# Editing an antibody Fv against a Fis family transcriptional regulator

The target is a Fis family transcriptional regulator from Alteromonadales: MRKTDKKLDNNIRKILNEVCETALSQVEGFIWLTHQVSYDNFPETLYIMCAFEFNNDLDEAKRLKKDKLISDLICKKLAHINIKIKADKQVGFDTQQNCDSQNNGNWLQRLKLKR

The starting Fv, with heavy (HC) and light (LC) chains each numbered sequentially: VH: DVQLQESGPSLVKPSQTLSLTCSVTGDDLSENAFSWIRKFPGNRLEYMGYVMLFQYVLYNPSLKSRISITRDTSKNQYYLDLNSVTTEDTATYYCANPSRGYWGQGTLVTVSA VL: DIVLTQSPATLSVTPGNSVSLSCRASQSIGKRLHWYQQKSHESPRLLIKFASRLVSGIPSRFSGSGSGTDFTLSINSVETEDFGMYFCQQVSQAPRTFGGGTKLEIK

Computed backbone of the complex, before any changes:
């Protein structure tokens, strides 16, 4: 990883951590988020995955537009550091319940399959 | 099975940095959301910080100015640094994945002049 | 921070009797509450996830209930190995705070 990519990745982590803290306080059922990126084709390869505990939590969040609250906040904060993403393609949602049932709780395996 | 083992000093002087290591065996890091948790005299538990997959860290705000939690995936180790300790930091320190039921044995750290 | 208040602080019980331990949150946390047992000189042990979900390997005499702000851990027919400290933890928002604990002791 180049020095400039590491600095950029650190800035992305700081911003997404702020989003995570906000989502933890405002969105019931949200547990964490993470990102995947390849700096060879940035920012199009940036993908943010937001995890909820249960399927019903995610369904309810979508009904209340809380998924859009999270994705809009991600886009807004990344734009402040000149990173423009397309939320409908670059922000995803998943559940621990599905990871447990489909991947035995192995998120690394599950995240590879969703790419 | 996952096993967690804390290591580090048992005695630290005030104003110094407390540094602890958590060694993980029997687990790949793919499902680990490790926490540092401490138990004070009097049985109060405090959640210090949480390390997510891909190195996201959420700190307890009361500690945020002086805590650092890091990891070394090549050594399968997690680290806690707590700066500027006082006698009020005397506690048993645990590394844990509490939602999965994995806890280290804990290590008592006494902060004394 | 969400404050969890556990009551009573100490609960004395004769083995074979049943008990209930209370945990009250300062604001609604849905079902985002875990229960732990900690015996002397041991690490905490997870008993109940998400208010009512018994963890695999935990005896069925343990159960949990509640949602919102009021939560209960119940032990049906207490056994001698059940004596120790019990803690609740909220996992609704950071920091994931713990209650002050209830000590379960022999009467």
């Amino acid at each position: 990883m180049r020095k400039t990519d590491k600095k950029l990745d650190n800035n992305i982590r700081k911003i997404l951590n702020e989003v995570c803290e906000t989502a933890l306080s405002q969105v019931e059922g949200f547990i964490w988020l993470t990102h995947q990126v390849s700096y060879d084709n940035f920012p199009e390869t940036l993908y943010i995955m937001c995890a909820f505990e249960f399927n019903n939590d995610l369904d309810e969040a979508k009904r209340l537009k809380k998924d859009k609250l999270i994705s809009d906040l991600i886009c807004k904060k990344l734009a402040h550091i000149n990173i423009k993403i397309k939320a409908d393609k670059q922000v995803g949602f998943d559940t621990q319940q599905n990871c447990d049932s489909q991947n035995n709780g192995n998120w690394l395996q599950r995240l590879k399959l969703k790419r | 099975d996952v096993q967690l083992q804390e290591s580090g000093p048992s005695l630290v002087k005030p104003s110094q940095t407390l540094s602890l290591t958590c060694s993980v065996t029997g687990d790949d890091l793919s499902e680990n959301a490790f926490s540092w948790i401490r138990k004070f005299p009097g049985n109060r538990l405090e959640y210090m910080g949480y390390v997510m997959l891909f190195q996201y860290v959420l700190y307890n705000p009361s500690l945020k100015s002086r805590i650092s939690i890091t990891r070394d995936t090549s050594k399968n180790q997690y680290y806690l640094d707590l700066n500027s300790v006082t006698t009020e930091d005397t506690a048993t320190y645990y590394c844990a994945n509490p939602s999965r039921g994995y806890w280290g044995q804990g290590t008592l750290v006494t902060v004394s002049a | 921070d969400i404050v969890l208040t556990q009551s009573p602080a100490t609960l004395s019980v004769t083995p074979g009797n049943s008990v209930s331990l209370s945990c009250r949150a300062s604001q609604s946390i849905g079902k985002r509450l875990h229960w732990y047992q900690q015996k002397s000189h041991e690490s905490p042990r997870l008993l109940i996830k998400f208010a009512s979900r018994l963890v695999s390997g935990i005896p069925s005499r343990f159960s949990g209930s509640g949602s919102g702000t009021d939560f209960t851990l119940s032990i049906n027919s207490v056994e001698t190995e059940d004596f120790g400290m019990y803690f609740c933890q909220q996992v609704s928002q950071a920091p994931r705070t713990f209650g002050g604990g209830t000590k379960l002791e022999i009467k």

All structures and binding effects here are computed predictions rather than measurements.

1. The variant with HC p.Val57Ser and LC p.Arg32Thr looks, in the model, like a far worse binder than the starting design. HC Val57 in CDR-H2 hydrogen-bonds through its backbone to target Asn17, while LC Arg32 in CDR-L1 only grazes target Glu28 and Gly29. The variant cannot be placed reliably on the target, so its contacts offer no explanation. The starting Fv remains the working design.

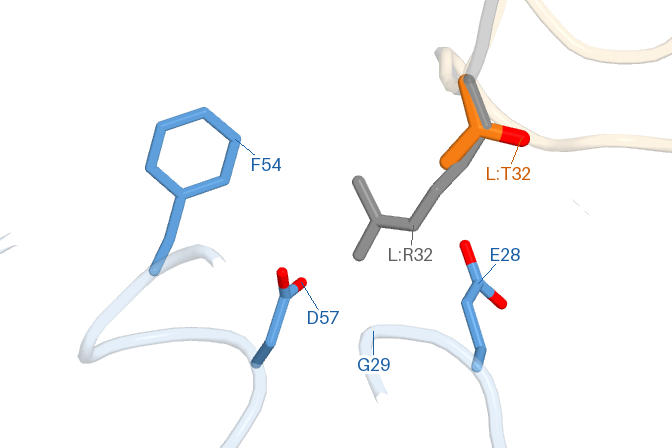
LC p.Arg32Thr is overlaid on the earlier pose, with the old side chain gray, the new one orange, and target Glu28, Gly29, Phe54 and Asp57 blue. Throughout, dashed lines are the polar contacts of just the one model drawn; only those that persist from model to model count as bonds in the text.

2. The variant with HC p.Leu58Ile and LC p.Arg32Pro is one to drop, as it is predicted to bind worse. HC Leu58 in CDR-H2 rests on Asn17 and Glu21 of a target helix, and the variant again has no trustworthy pose. Proline could distort CDR-L1, but this step cannot separate the edits.

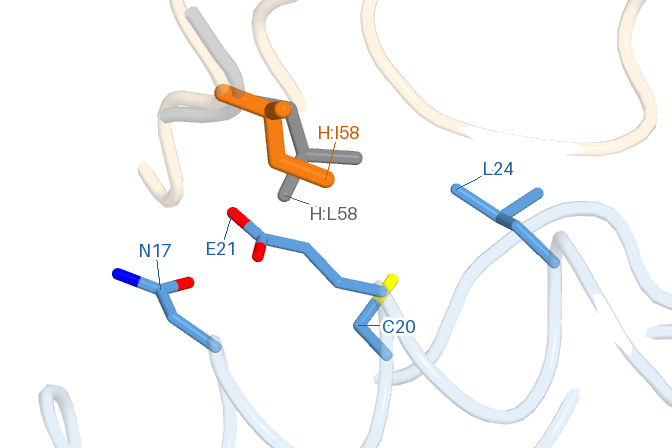
HC p.Leu58Ile is shown beside target Asn17, Cys20, Glu21 and Leu24.

3. If HC p.Met52Phe is applied, binding is expected to go up. In CDR-H2, the methionine touches target Cys20 and Trp32, whereas the phenylalanine settles against Trp32 alone. A rigid aromatic ring may suit this strand and reseat its neighbours: HC Leu53 and Gln55 now reach target Thr34, and HC Asn32 bonds to the backbone of target Gly105, although HC Phe54 loses contacts. The edit joins the working design.

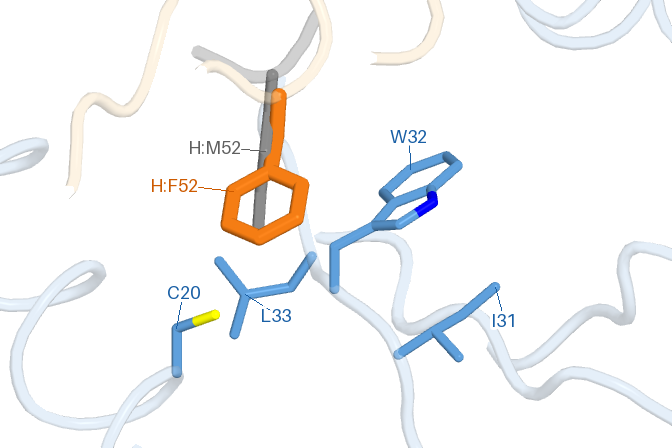
HC p.Met52Phe is shown with target Cys20, Ile31, Trp32 and Leu33.

4. Combining HC p.Glu31Tyr with HC p.Val57Thr weakens predicted binding. HC Glu31 in CDR-H1 lies against target Leu108, but the tyrosine finds no stable partner, and neither residue at HC position 57 holds a steady contact here. LC Phe50 also leaves target Ile31. Packing seems to be lost without compensation, and the pair is set aside.

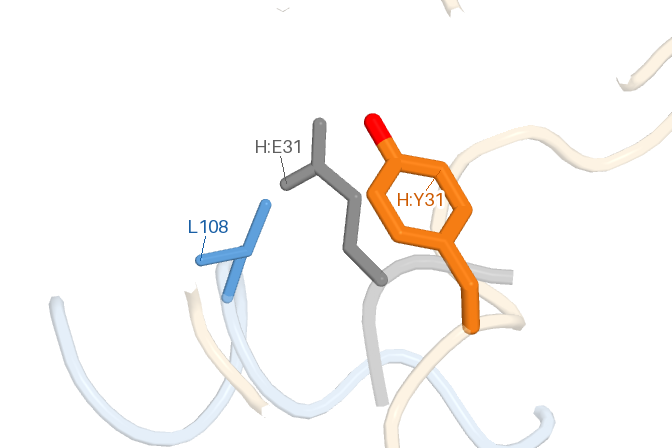
HC p.Glu31Tyr is shown near target Leu108.

5. According to the structural model, LC p.Lys31Phe with LC p.Ala94Phe increases binding. In CDR-L1, a lysine that brushes target Glu28 becomes a ring lying against target Phe54. In CDR-L3, an alanine with no lasting contact becomes a ring that reaches target Leu24. The added hydrophobic packing plausibly outweighs hydrogen bonds lost by HC Gln55 and LC Arg32. Both edits are kept, with their separate shares unknown.

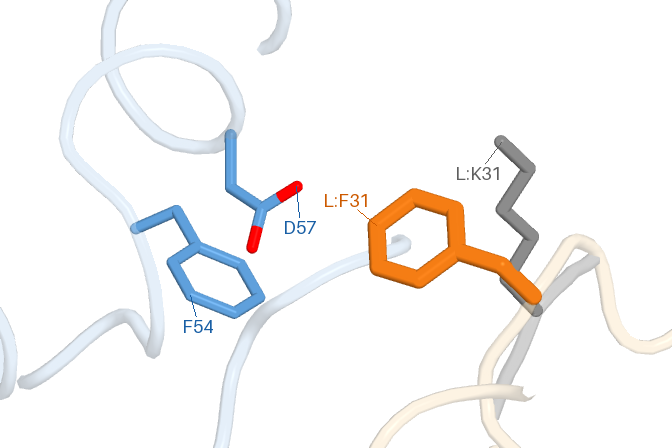
LC p.Lys31Phe is shown with target Phe54 and Asp57, the old binder overlaid on the new pose.

6. With HC p.Tyr56Ile, LC p.Gly30Ser and LC p.Ser92Lys, predicted recognition of the target is improved over the working design. HC Tyr56 spans a target helix and strand, hydrogen-bonding to His35. Isoleucine gives up that bond but keeps target Leu16, Asn17 and Leu33 and adds Cys20, a largely nonpolar patch that may prefer a compact aliphatic group. Next door, HC Gln55 gains hydrogen bonds to target Arg13 and Thr34. The new LC residues only skim target Glu28, and all three edits go forward together.

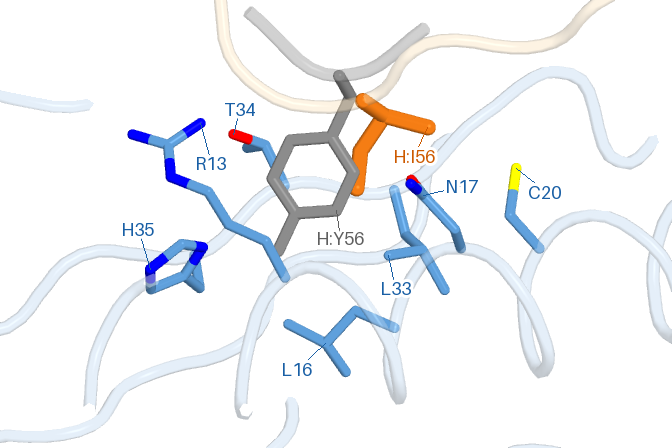
HC p.Tyr56Ile is shown among target Arg13, Leu16, Asn17, Cys20, Leu33, Thr34 and His35.

7. The variant with HC p.Glu31Trp, HC p.Val57Asn and LC p.Phe94Val is modelled as a far worse binder than the working design. The tryptophan trades packing on target Leu108 for glancing contact with Asn104, Gly105 and Trp107, and neighbouring HC Asn32 loses its hold there. HC Asn57 preserves the backbone bond to target Asn17, but LC Val94 appears too short to reach target Leu24. Either loss could matter, and none of the edits is kept.

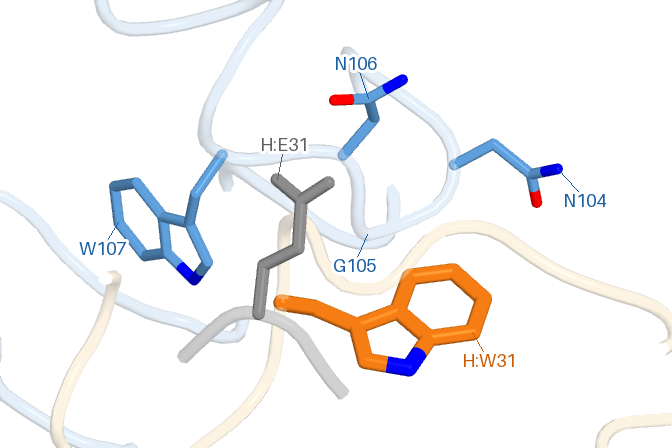
HC p.Glu31Trp is shown with target Asn104 through Trp107, the old binder overlaid on the new pose.

8. The HC p.Asn32Ser variant brings no clear gain or loss in predicted binding. The serine in CDR-H1 still leans on target Trp107 but lacks the asparagine's hydrogen bonds to the backbone of target Gly105 and Trp107. Those bonds may contribute little overall, perhaps because water can replace them. The working design retains asparagine.

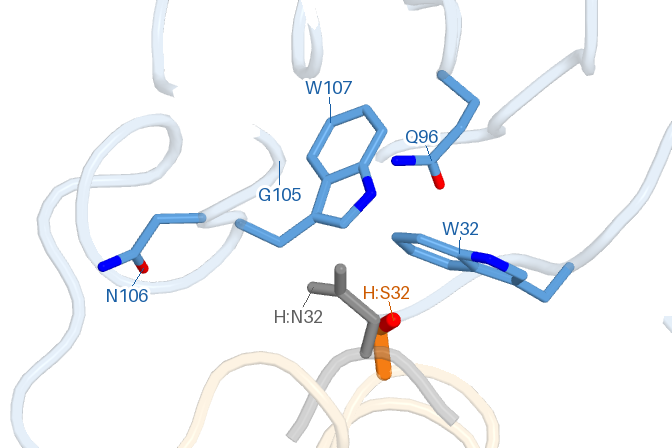
HC p.Asn32Ser is shown with target Trp32, Gln96, Gly105, Asn106 and Trp107.

9. If HC p.Asn32Val, LC p.Phe50Leu and LC p.Arg53Gln are applied, binding is expected to fall sharply. HC Val32 contacts target Trp32 and Trp107 without the asparagine's hydrogen bonds. In CDR-L2, the leucine keeps target Phe54 but loses Glu53, and the glutamine scarcely reaches target Phe54, on which the arginine rested. Since step 8 tolerates losing those bonds, thinner CDR-L2 packing is a reasonable suspect. The set is discarded.

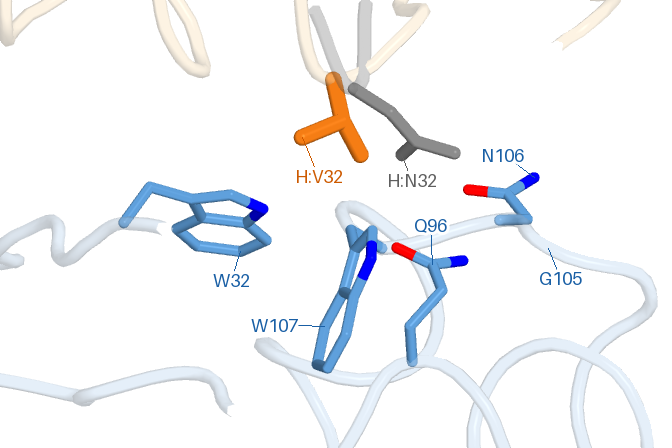
HC p.Asn32Val is shown with target Trp32, Gln96, Gly105, Asn106 and Trp107.

10. Together, HC p.Arg100Phe, LC p.Arg32Lys and LC p.Phe50Asn greatly weaken predicted binding. In the working design, HC Arg100 in CDR-H3 forms a salt bridge with target Asp100, LC Arg32 pairs with target Glu28 and Asp57, and LC Phe50 covers target Glu53 and Phe54. Phenylalanine cannot form a salt bridge and asparagine offers no aromatic face, but without a dependable pose these explanations remain guesses. The working design stands.

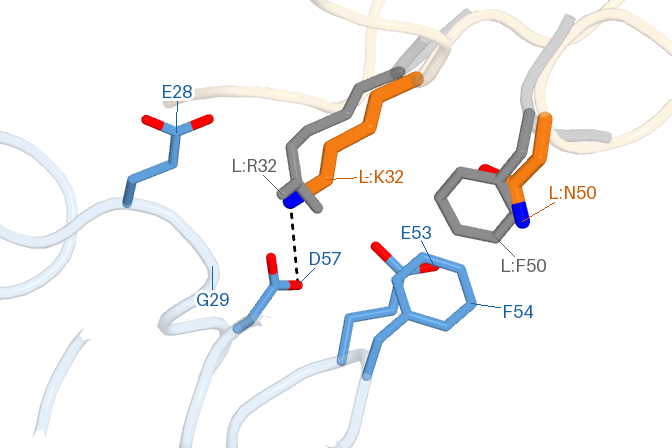
LC p.Arg32Lys and LC p.Phe50Asn are shown with target Glu28, Gly29, Glu53, Phe54 and Asp57.

11. According to the structural model, HC p.Leu29Ile, HC p.Glu31Tyr and HC p.Gln55Asp together decrease binding steeply. HC position 29 loses only a faint touch on the target's Asn104 to Asn106 loop, and HC Tyr31 maintains contact with target Leu108. The aspartate gains a salt bridge to target Arg13 but forfeits the glutamine's hydrogen bonds, including those to target Thr34 and His35. HC Asn32 also disengages. The new charge pair apparently cannot offset the other changes, and the edits are dropped.

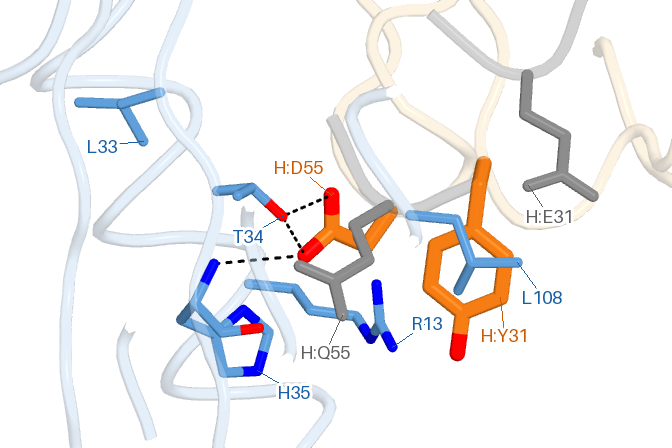
HC p.Gln55Asp and HC p.Glu31Tyr are shown with target Arg13, Leu33, Thr34, His35 and Leu108.

12. In the HC p.Leu58Val variant, computed recognition of the target is improved over the working design. The leucine rests only on target Glu21, while the smaller valine nestles against Cys20, Glu21 and Leu24. A shorter side chain may let CDR-H2 sit closer. Consistent with that, HC Phe52 reaches target Cys20 and the HC Leu53 backbone bonds to target Thr34, though some packing on target Trp107 and Leu108 is lost. The edit is kept.

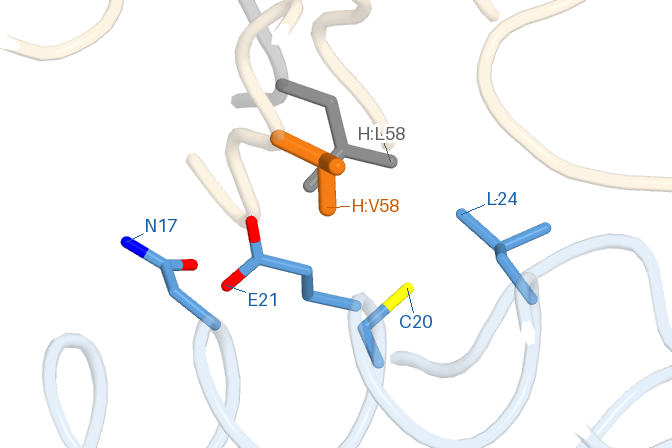
HC p.Leu58Val is shown beside target Asn17, Cys20, Glu21 and Leu24.

13. The HC p.Tyr59Arg variant looks, by prediction, like neither a better nor a worse binder than the working design. Both side chains at this CDR-H2 position merely graze target Glu21, and the arginine forms no salt bridge with it. Nearby gains and losses along the target strand seem to cancel. The tyrosine stays.

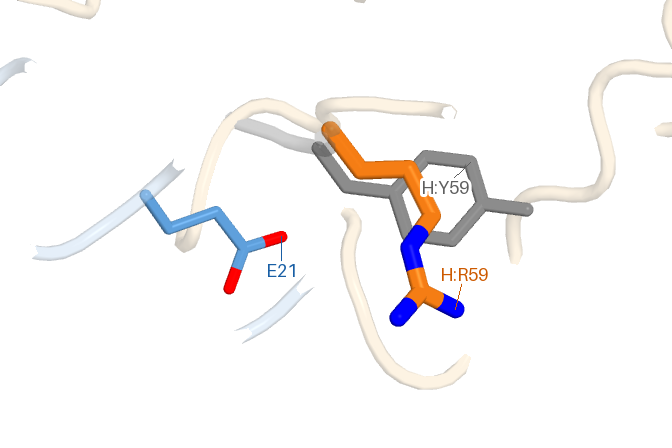
HC p.Tyr59Arg is shown near target Glu21.

14. The LC p.Phe50Leu variant is one to discard, with far worse predicted binding. As in step 9, leucine holds target Phe54 but loses Glu53, and here the edit is isolated. The effect extends to the other chain: HC Phe52 shifts from target Cys20 to Trp107, and HC Leu53 loses packing on target Trp32 and its bond to Thr34. The broad ring of LC Phe50 may therefore help orient the whole Fv.

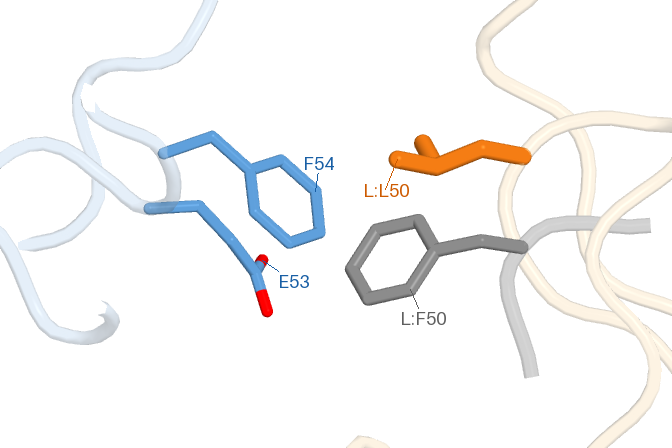
LC p.Phe50Leu is shown with target Glu53 and Phe54.

15. If HC p.Val58Thr, HC p.Tyr59Phe and LC p.Phe31Arg are applied, modelled binding drops a long way. Threonine is about the size of valine but polar, and it loses the snug fit against target Cys20, Glu21 and Leu24. LC Arg31 abandons target Phe54, while HC Phe59 gives up only a marginal contact. Putting polar groups at two hydrophobic contacts probably explains the result, and the working design is unchanged.

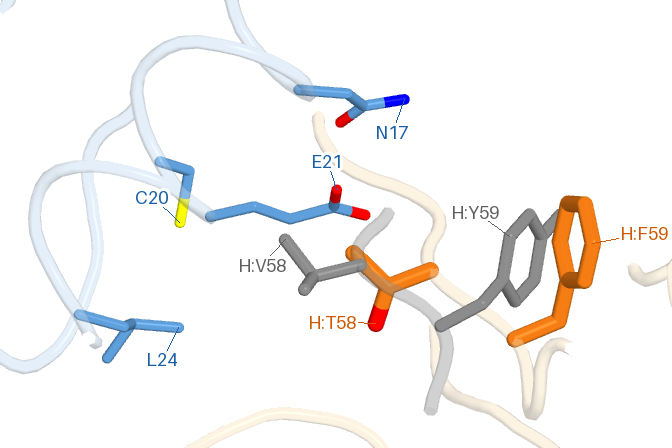
HC p.Val58Thr and HC p.Tyr59Phe are shown with target Asn17, Cys20, Glu21 and Leu24.

16. Combining HC p.Glu31Tyr, HC p.Phe54Ser and HC p.Val57Thr improves predicted binding. HC Tyr31 lies across target Gly105, Asn106 and Leu108, where the glutamate now makes little contact. HC Phe54 simply leans on target His35, whereas the serine also hydrogen-bonds to Thr34 and His35. HC Thr57 keeps the backbone bond to target Asn17 and adds one from its hydroxyl. The same tyrosine and threonine fare worse in step 4, so their value seems to depend on context, whether the serine or the edits adopted since. All three are kept.

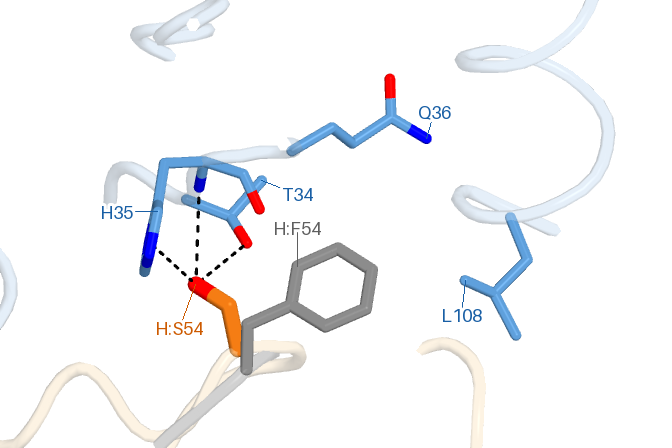
HC p.Phe54Ser is shown with target Thr34, His35, Gln36 and Leu108.

The design from step 16 is the best overall, with a confidently modelled interface and far better predicted binding than the start: VH: DVQLQESGPSLVKPSQTLSLTCSVTGDDLSYNAFSWIRKFPGNRLEYMGYVFLSQITVYNPSLKSRISITRDTSKNQYYLDLNSVTTEDTATYYCANPSRGYWGQGTLVTVSA VL: DIVLTQSPATLSVTPGNSVSLSCRASQSISFRLHWYQQKSHESPRLLIKFASRLVSGIPSRFSGSGSGTDFTLSINSVETEDFGMYFCQQVKQFPRTFGGGTKLEIK

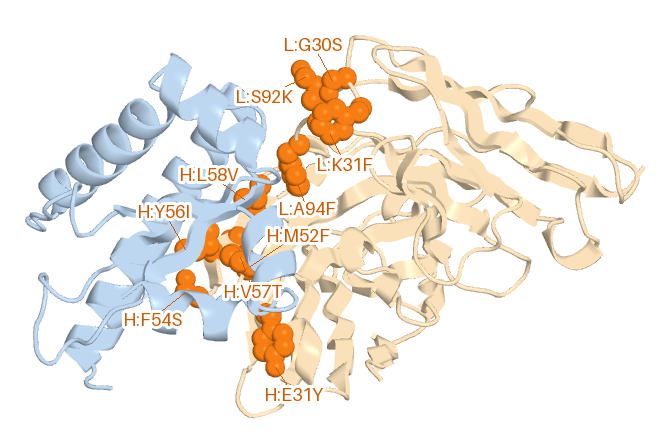
The final complex is shown with the target pale blue, the binder pale orange and the side chains that differ from the start as orange spheres.

The predictions favor a binder whose CDR-H2 fits closely against the target's Arg13 to Leu24 helix and Ile31 to His35 strand. That means an aromatic HC Phe52 on target Trp32, with compact aliphatic HC Ile56 and Val58 around target Cys20. Single edits support the choices at HC positions 52 and 58. Beside this core, the small hydroxyl side chains of HC Ser54 and Thr57 suit polar target Thr34, His35 and Asn17, while HC Tyr31 covers target Leu108, although these three are supported only as a set.

On the light chain, the predictions favor aromatic rings: LC Phe50 and Phe31 against target Phe54, and LC Phe94 against target Leu24. They also favor retaining LC Arg32 opposite target Glu28 and Asp57, and HC Arg100 opposite target Asp100, though neither arginine is tested alone.

The clearest change to avoid is replacing the ring of LC Phe50 with leucine. Combined edits also argue against polar residues at HC position 58 or LC position 31, a small residue at LC position 94, tryptophan at HC position 31 and aspartate at HC position 55. Serine at HC position 32 and arginine at HC position 59 are tolerated but bring no predicted gain.